The target is a leucine-rich repeat domain-containing protein from Flavobacterium psychrophilum.

Target sequence: TSITIPNSVTSIGEDTFAGCSGLTSVTIPNSVTAIGNSAFRGCTNLNLVNCYITTPLIIDESVFSDVKISKARLNVPAGTEAAYQAAAVWQDFSPISGSLLSNHSFAIESALKIYPNPVSEILNIALQEDLQLEKVNFYNTLGQLIKTTNHSEINVSSFAKGNYFVEIMTNQGKVTKTIIIQ

Starting minibinder sequence: GARRYAYHAFYLRDGERRQLKAVELTVESERELREARAELRAIFVEVFRQKYGLAPDEVQFVVARLRPQ

A model of the two together, with the target as the first chain:
């Protein structure tokens, strides 16, 4: 199970995910300022942590007790890798990669391309290597959901001509683009 | 402005209410609060099933507004 903690969460309490042996990955947003003792204790299958916090939090060693963190990947924001490699507890993850983009929509918008626009048949969504496409939603100008897909090449030839809002959801956040189908 | 909340979970065992640990959240609107509550409910329903074997109707969720910082 992969869990993405909502961007509105500012504190993860003590023991919150303790014993969640089905948890394989967690995404921690940059809004989190505190992680309680033993928050992920016993997450024995946790092998991926995406941490968007730009300055490593000081956390107790119990936070990841019984997690195989020396065999778990920690992805952190670009430019913060050295800080995490020096931070107690966090430094024990292997590998540690500065592969995450800022969760600002501006930064994500720069890391993806959507083309052609206008489009008649195949819409392409190209992502930088460290972004993972999770879901694409198409809305018409009335806000009605027309199509959902997890594919980066999307046949839109059956869509009525006009403007559409394309909501692109990634492992690092979402962005909305406007396209013209003609 | 920003509003701070504690999101708490409770369950009943042998007729007694027991509190699970919770998260703090900050939102700018009622819409954001509703969205956060829905997302957290889905997460904690799965967490409590894994940790305690609880069914969704055996867990209650409460939001309490916190003082501004």
């Amino acid at each position: 199970t992969s869990i993405t903690i909502p961007n509105s969460v500012t504190s993860i309490g003590e023991d919150t995910f303790a014993g969640c042996s089905g948890l394989t990955s967690v995404t921690i947003p940059n809004s989190v300022t505190a992680i309680g003792n033993s928050a992920f204790r016993g997450c024995t299958n946790l092998n991926l942590v995406n941490c968007y916090i730009t300055t490593p939090l000081i956390i107790d060693e119990s936070v990841f007790s019984d997690v195989k963190i020396s065999k778990a990947r920690l992805n952190v924001p670009a430019g913060t890798e050295a800080a995490y490699q020096a931070a107690a507890v966090w430094q024990d993850f292997s590998p540690i990669s500065g592969s995450l983009l800022s969760n600002h929509s501006f930064a994500i918008e720069s890391a993806l391309k959507i083309y052609p626009n206008p489009v008649s048949e195949i819409l392409n969504i190209a992502l930088q290597e460290d972004l993972q496409l999770e879901k694409v939603n198409f809305y018409n100008t009335l806000g009605q959901l027309i199509k959902t897909t997890n594919h980066s090449e999307i046949n839109v030839s059956s869509f009525a001509k006009g403007n559409y809002f394309v909501e692109i959801m990634t492992n690092q956040g979402k962005v909305t683009k406007t396209i013209i189908i003609q | 402005g920003a509003r701070r909340y504690a999101y708490h979970a409770f369950y009943l065992r042998d007729g007694e209410r027991r509190q699970l640990k919770a998260v703090e959240l900050t939102v700018e609107s009622e819409r954001e609060l509703r969205e956060a509550r829905a997302e957290l409910r889905a997460i904690f329903v799965e967490v409590f099933r894994q940790k305690y074997g609880l069914a969704p109707d055996e867990v209650q969720f409460v939001v309490a507004r916190l003082r501004p910082q």

All structures and binding effects described here are computed rather than measured, and may be mistaken.

The first step changes binder leucine 40 to isoleucine, at a site in the first helix that rests on target Pro6 and Val9. The design ranks worse. Isoleucine reaches the same residues, so the contacts do not explain the loss; its branch close to the backbone may suit the helix less well. The starting design remains the running best.

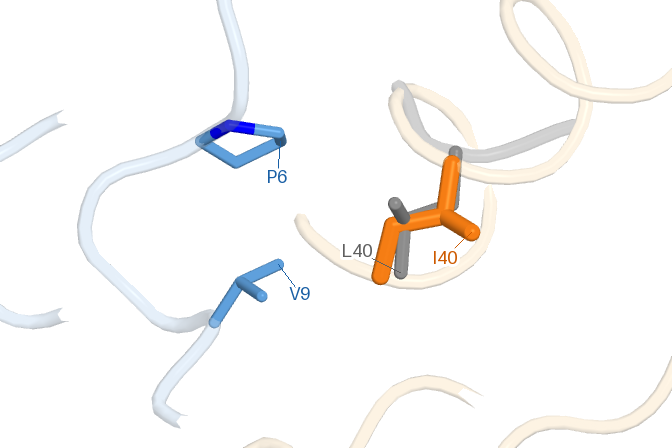
Leucine 40 to isoleucine beside target Pro6 and Val9, with the old binder laid onto the new pose, the old side chain gray, the new one orange and the target's residues blue. Here and below, any dashes link polar atoms that lie close in one sampled model; the text counts only contacts that most of the models share.

Further along that helix, phenylalanine 48 to tyrosine alters a residue with no stable target contact. This design ranks better and becomes the running best. The tyrosine makes no stable contact either, but binder Lys21 shifts from target Glu14 to lie against Thr16 and hydrogen-bond to the backbone of Asp15. The benefit may therefore be indirect.

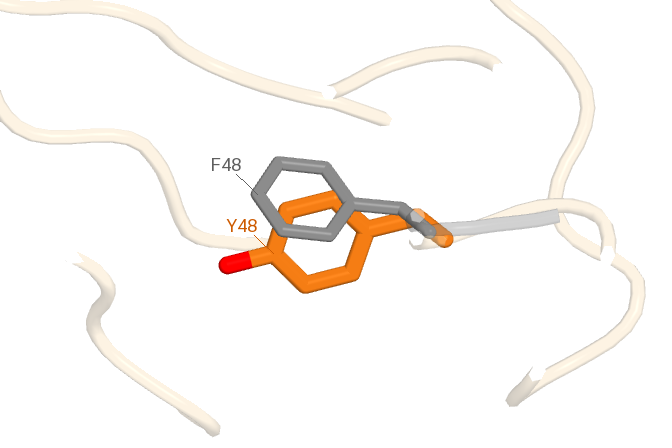
Phenylalanine 48 to tyrosine, with the old binder laid onto the new pose and no target residue near enough to draw.

Lysine 21 to leucine replaces that partner of target Asp15 and Thr16, in the binder's second strand. A worse ranking follows. Leucine still touches Thr16, but its side chain cannot donate a hydrogen bond, and the backbone pairing of binder Ala22 with target Gly13 also disappears. A branched hydrocarbon probably sits awkwardly beside this polar loop.

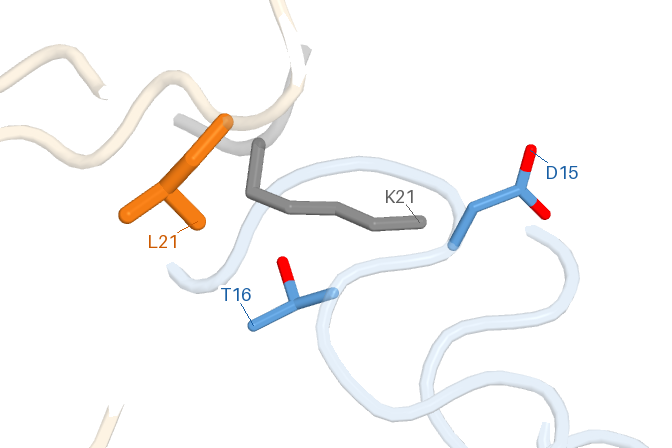
Lysine 21 to leucine, with target Asp15 and Thr16.

The next step combines lysine 21 to asparagine, glutamate 46 to tyrosine and glutamine 50 to leucine. Besides the lysine's contacts with target Asp15 and Thr16, the glutamate grazes target Thr1, and the glutamine hydrogen-bonds to Thr1 and the Gly22 backbone. The combination ranks worse. The tyrosine takes over the glutamine's bonds and reaches target Ile3, the leucine meets Cys20, and the asparagine only brushes Thr16. The new contacts apparently fail to repay what is given up, though no single substitution can be blamed.

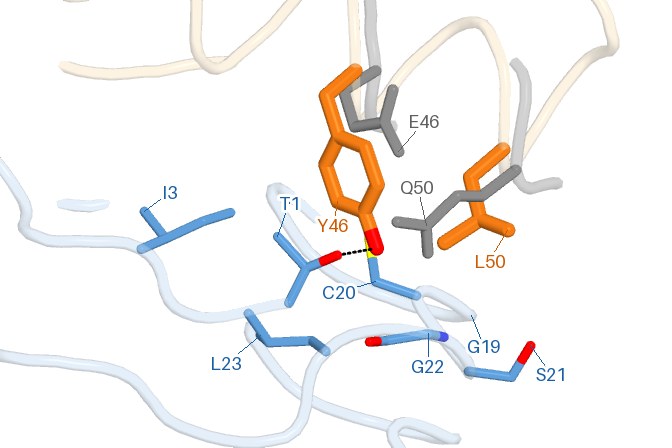
Glutamine 50 to leucine and glutamate 46 to tyrosine, with target Thr1, Ile3 and Gly19 through Leu23.

Glutamate 24 to tyrosine falls in the binder's second strand, where the backbone pairs with target Thr10 and Ser11 and the residue lies against Ser11. The result ranks far worse. Those contacts all survive, while binder Lys21 slips from target Asp15 and Thr16 back to Glu14. The contacts hardly account for so large a drop, but a bulky ring may suit this small, polar patch less well than a flexible carboxylate.

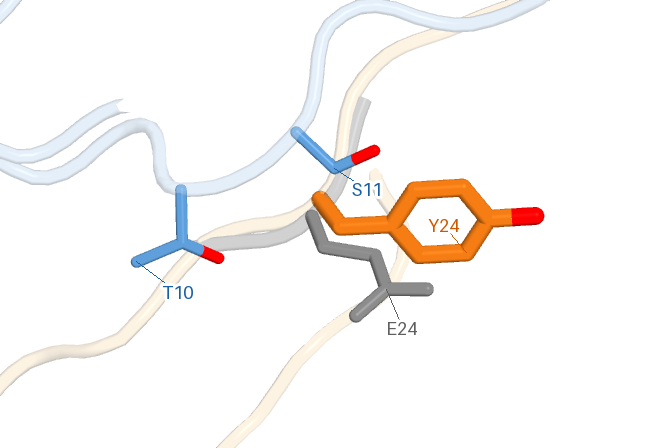
Glutamate 24 to tyrosine, with target Thr10 and Ser11.

Lysine 51 to glutamate reverses the charge of a helix residue that hydrogen-bonds to the backbone of target Ala18 and touches Ala18 and Gly19. The ranking is about the same, and the running best stands. Glutamate gives up the bond and settles against target Gly19 and Cys20, while binder residues 21 and 22 form bonds to target Thr16. A positive charge seems unnecessary here.

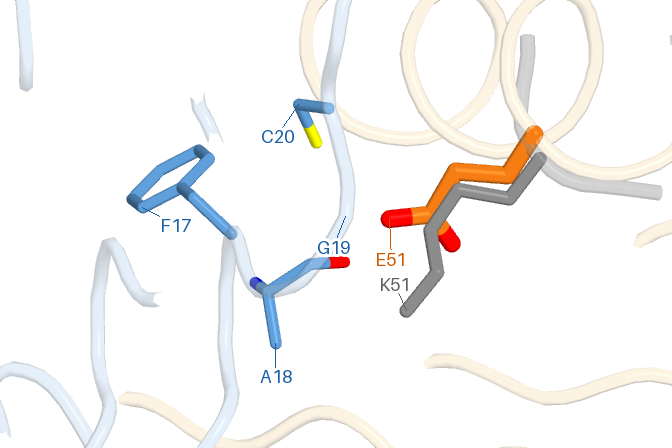
Lysine 51 to glutamate, with target Phe17, Ala18, Gly19 and Cys20.

Lysine 21 to alanine, alanine 22 to serine and alanine 36 to arginine come together. The lysine contacts target Asp15 and Thr16, Ala22 pairs with the target Gly13 backbone, and Ala36, in the helix, skims target Ser8. This design ranks better, and all three substitutions join Tyr48 in the running best. Ala21 only grazes target Thr16, but Ser22 keeps the pairing and adds a bond from its backbone to Thr16. Arg36 lies against target Ser8, to which binder Glu32 now hydrogen-bonds. Binder Tyr48 bonds to the target Thr16 backbone and Phe44 reaches target Phe17, although Gln50 leaves target Gly22. Shortening residue 21 may let the binder settle against the loop, but the credit cannot be divided among the three.

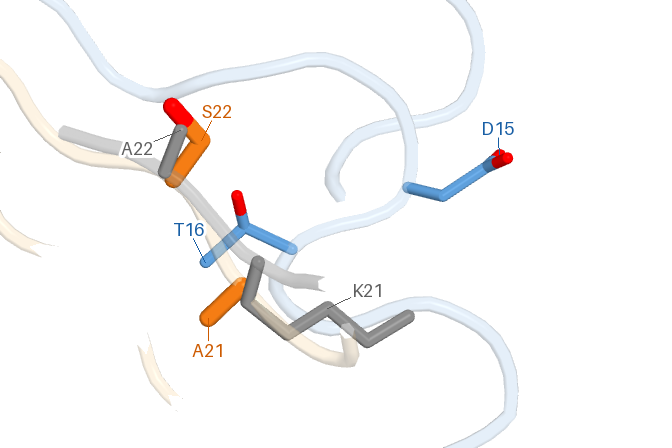
Alanine 22 to serine and lysine 21 to alanine, with target Asp15 and Thr16.

The following step makes threonine 26 to valine, phenylalanine 44 to threonine and glutamine 50 to threonine. Binder Thr26 pairs with the target Ser8 backbone, Phe44 covers target Thr16 and Phe17, and Gln50 hydrogen-bonds to target Thr1. Together they rank worse. Valine preserves the pairing and adds contact with target Thr10, but Thr44 has no lasting partner and Thr50 scarcely reaches target Thr1 and Gly22. Shortening both helix side chains plausibly costs more than the valine adds.

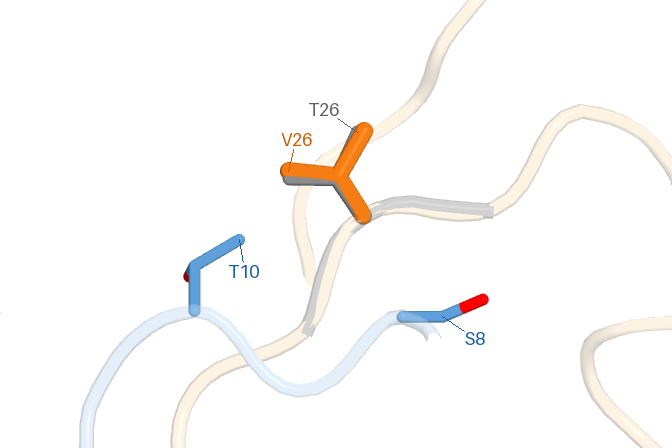
Threonine 26 to valine, with target Ser8 and Thr10.

Serine 22 to lysine is joined by valine 47 to leucine and lysine 51 to isoleucine. The serine's backbone bonds to target Gly13 and Thr16, the valine rests on Phe17 and Cys20, and the lysine meets Ala18 and Gly19. The design ranks far worse. Lys22 retains the backbone bonds, Leu47 keeps only target Phe17, and Ile51 moves to Cys20. Binder Tyr48 loses its bond to target Thr16, and Glu24 loses a bond to Thr10. The larger residues at 22 and 47 may unsettle a close fit.

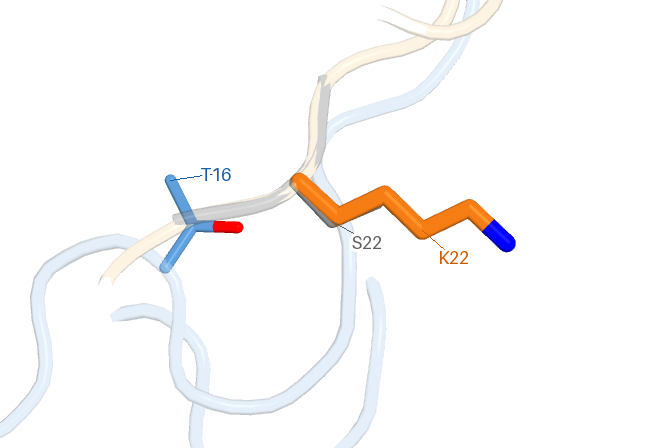
Serine 22 to lysine beside target Thr16, with the old binder laid onto the new pose.

Glutamate 30 to arginine changes a binder helix residue that has no lasting contact with the target. The ranking hardly moves, and the substitution is not kept. Arginine finds no partner either, which probably explains why the charge matters so little.

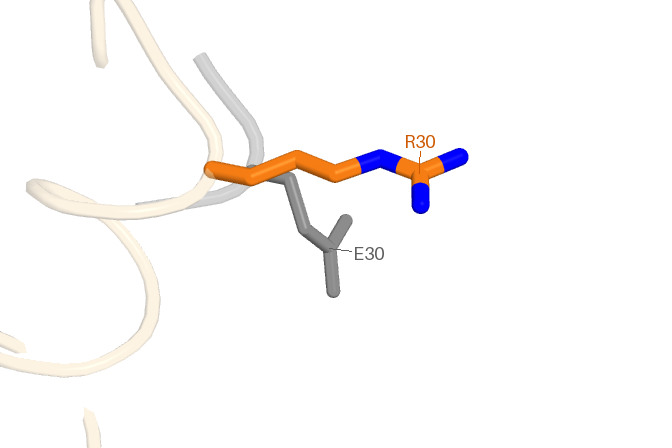
Glutamate 30 to arginine, with no target residue near enough to draw.

Alanine 21 to leucine enlarges the binder side chain that just brushes target Thr16. It ranks far worse. Leucine makes fuller contact with Thr16, yet binder Tyr48 loses its bond to that residue and Val47 leaves target Cys20. Leucine has now done worse than both lysine and alanine here, which suggests that its branched bulk displaces more useful contacts nearby.

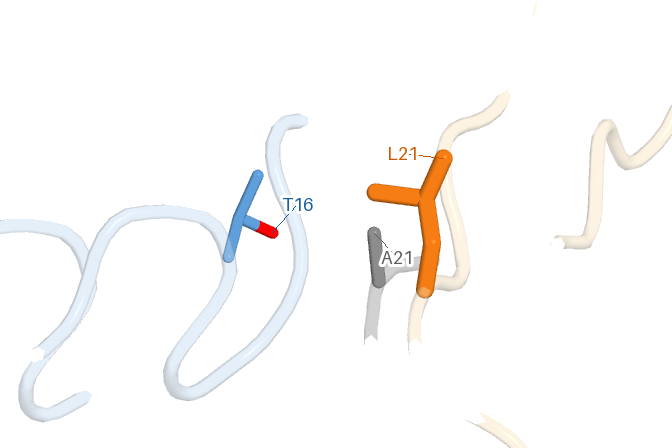
Alanine 21 to leucine, with target Thr16.

Another step brings valine 23 to threonine, arginine 36 to glutamate and lysine 51 to asparagine. The old residues touch target Val9, Ser8, and Ala18 with Gly19, respectively. The ranking is far worse. No reliable binding arrangement emerges, so new contacts cannot be read. A hydroxyl facing nonpolar target Val9 could be costly, as could a negative charge one helical turn from binder Glu32, but neither is tested alone.

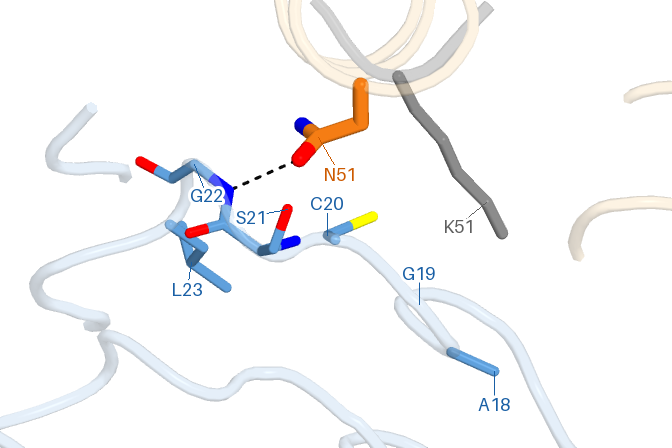
Lysine 51 to asparagine, with target Ala18 through Leu23.

Glutamate 32 to serine, isoleucine 43 to leucine and lysine 51 to serine all lie in the binder's first helix. The glutamate hydrogen-bonds to target Ser8, the isoleucine nestles among Ile3, Pro6 and Phe17, and the lysine bonds to the Ala18 backbone. This set ranks far worse. Ser32 loses touch with the target, Leu43 no longer reaches target Pro6, and Ser51 lies on Cys20. Binder Tyr52 picks up the bond to Ala18, but Glu39 leaves target Pro6 and Val47 leaves Phe17. Looser packing on this nonpolar patch is one likely contributor.

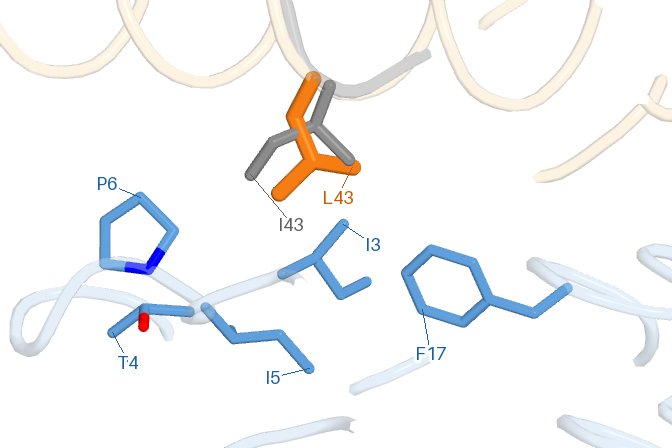
Isoleucine 43 to leucine beside target Ile3, Thr4, Ile5, Pro6 and Phe17, with the old binder laid onto the new pose.

Leucine 12 to isoleucine lies in the binder's first strand, without stable target contact. The design ranks worse. Isoleucine also stays clear of the target, but the bond from binder Tyr48 to target Thr16 disappears. A change in the binder's own packing may be passed on to the interface.

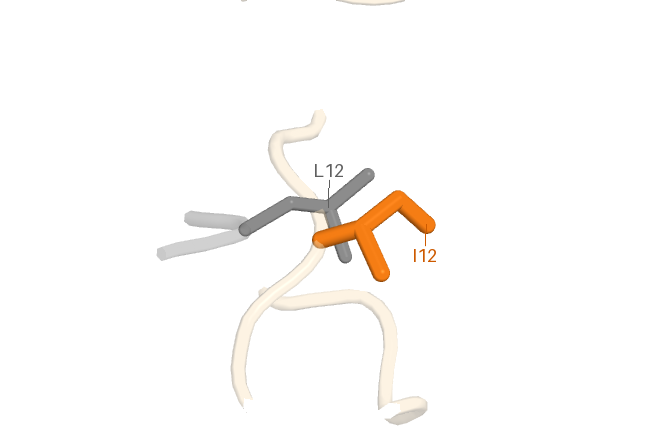
Leucine 12 to isoleucine, with no target residue near enough to draw.

Glutamate 39 to aspartate shortens a binder helix side chain lying against target Pro6. The two designs rank about equally, and glutamate stays. Aspartate keeps both the contact and the charge, so the extra length seems to add little.

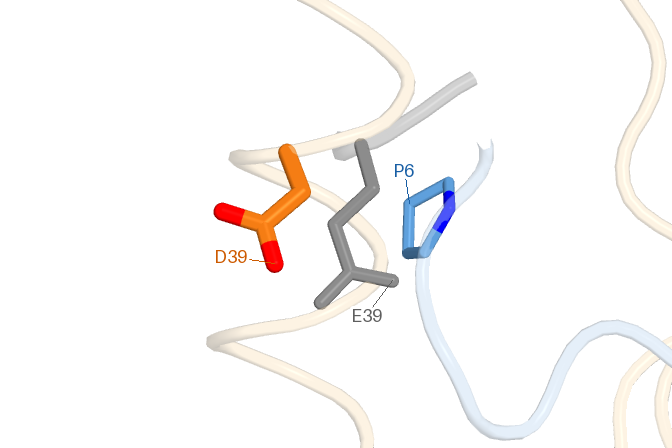
Glutamate 39 to aspartate, with target Pro6.

Serine 22 to leucine accompanies two reversions, arginine 36 to alanine and tyrosine 48 to phenylalanine. The serine's backbone bonds to target Gly13 and Thr16, the arginine lies on Ser8, and the tyrosine bonds to the Thr16 backbone. The variant ranks worse. Leu22 keeps the backbone bonds, but Phe48 has no hydroxyl to offer and Ala36 barely reaches target Ser8, which loses its bond to binder Glu32 while gaining contact with binder Leu25. The missing polar links are a plausible cause.

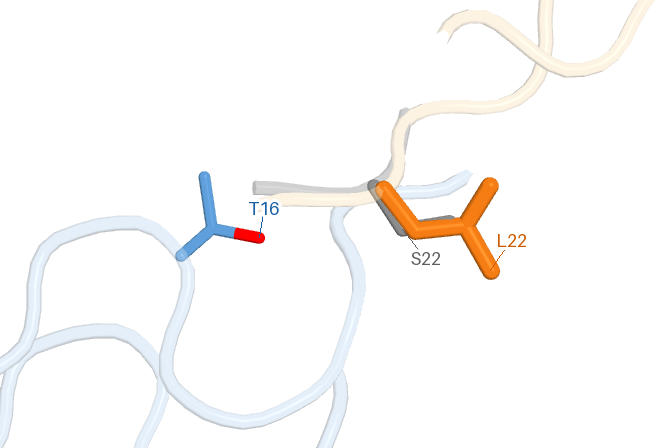
Serine 22 to leucine, with target Thr16.

Next come alanine 21 to histidine, serine 22 to phenylalanine and arginine 36 to serine. The alanine grazes target Thr16, the serine bonds to Gly13 and Thr16, and the arginine rests on Ser8. The outcome is a far worse ranking. His21 touches target Asp15 and Thr16 and bonds to the Asp15 backbone, while Ser36 bonds to target Ser8. However, binder residues 22 and 48 lose their bonds to Thr16, and Glu32 loses its bond to Ser8. Adjacent rings may crowd the target loop despite the new contacts.

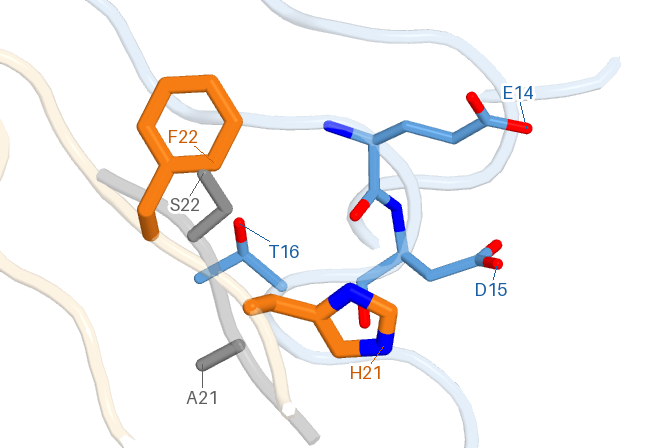
Serine 22 to phenylalanine and alanine 21 to histidine, with target Glu14, Asp15 and Thr16.

Serine 22 to phenylalanine is also tried with leucine 40 to phenylalanine and phenylalanine 44 to tyrosine. The serine bonds to target Gly13 and Thr16, the leucine touches Pro6, and the phenylalanine covers Thr16 and Phe17. This design ranks far worse. Its placement on the target is too uncertain to assign contacts. Enlarging all three side chains may simply overfill the interface.

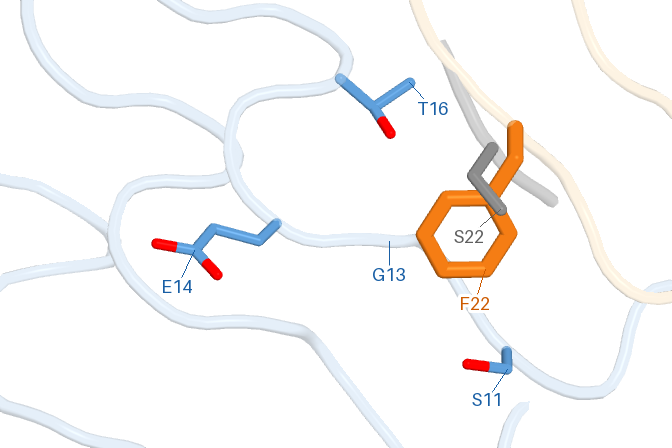
Serine 22 to phenylalanine beside target Ser11, Gly13, Glu14 and Thr16, with the variant laid onto the earlier design's pose.

The best design overall carries lysine 21 to alanine, alanine 22 to serine, alanine 36 to arginine and phenylalanine 48 to tyrosine. It ranks far better than the start, and its interface is predicted with confidence.

Final sequence: GARRYAYHAFYLRDGERRQLASVELTVESERELRERRAELRAIFVEVYRQKYGLAPDEVQFVVARLRPQ

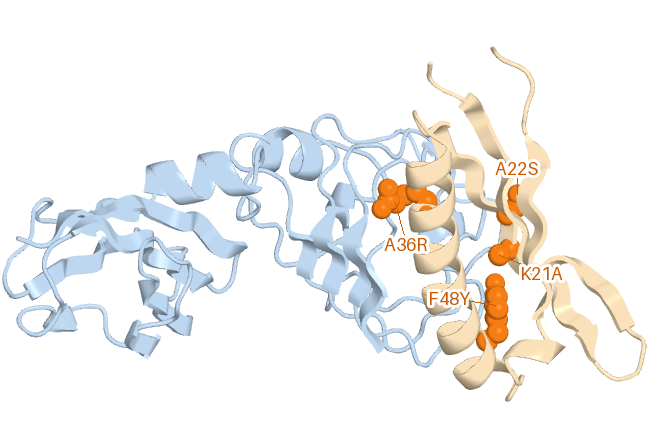
The whole final complex, with the target pale blue, the binder pale orange and the side chains that differ from the start as orange spheres.

The predictions favor a binder that pairs a strand with this target and lays a helix alongside. Binder residues 22, 24 and 26 supply backbone bonds to target Gly13, Ser11, Thr10 and Ser8. Nonpolar side chains fill the middle: binder Val23 on target Val9, Leu40 on Pro6, Ile43 on Ile3, Pro6 and Phe17, Phe44 on Thr16 and Phe17, and Val47 on Phe17 and Cys20. Shape appears to matter, since even isoleucine for leucine at 40 ranks worse.

Around this center, the predictions favor small residues at binder positions 21 and 22 and tyrosine at 48, where it can bond to the target Thr16 backbone. Binder Glu32 and Arg36 meet target Ser8, and Gln50 reaches target Thr1, though their separate worth is untested. Binder positions 30 and 51 tolerate a charge reversal, and 39 a shorter acid. The substitutions to avoid are leucine at 21, tyrosine at 24, isoleucine at 12 or 40 and, less certainly, bulky residues at 22. An added contact brings little predicted benefit when it costs the binder its fit around target Thr16.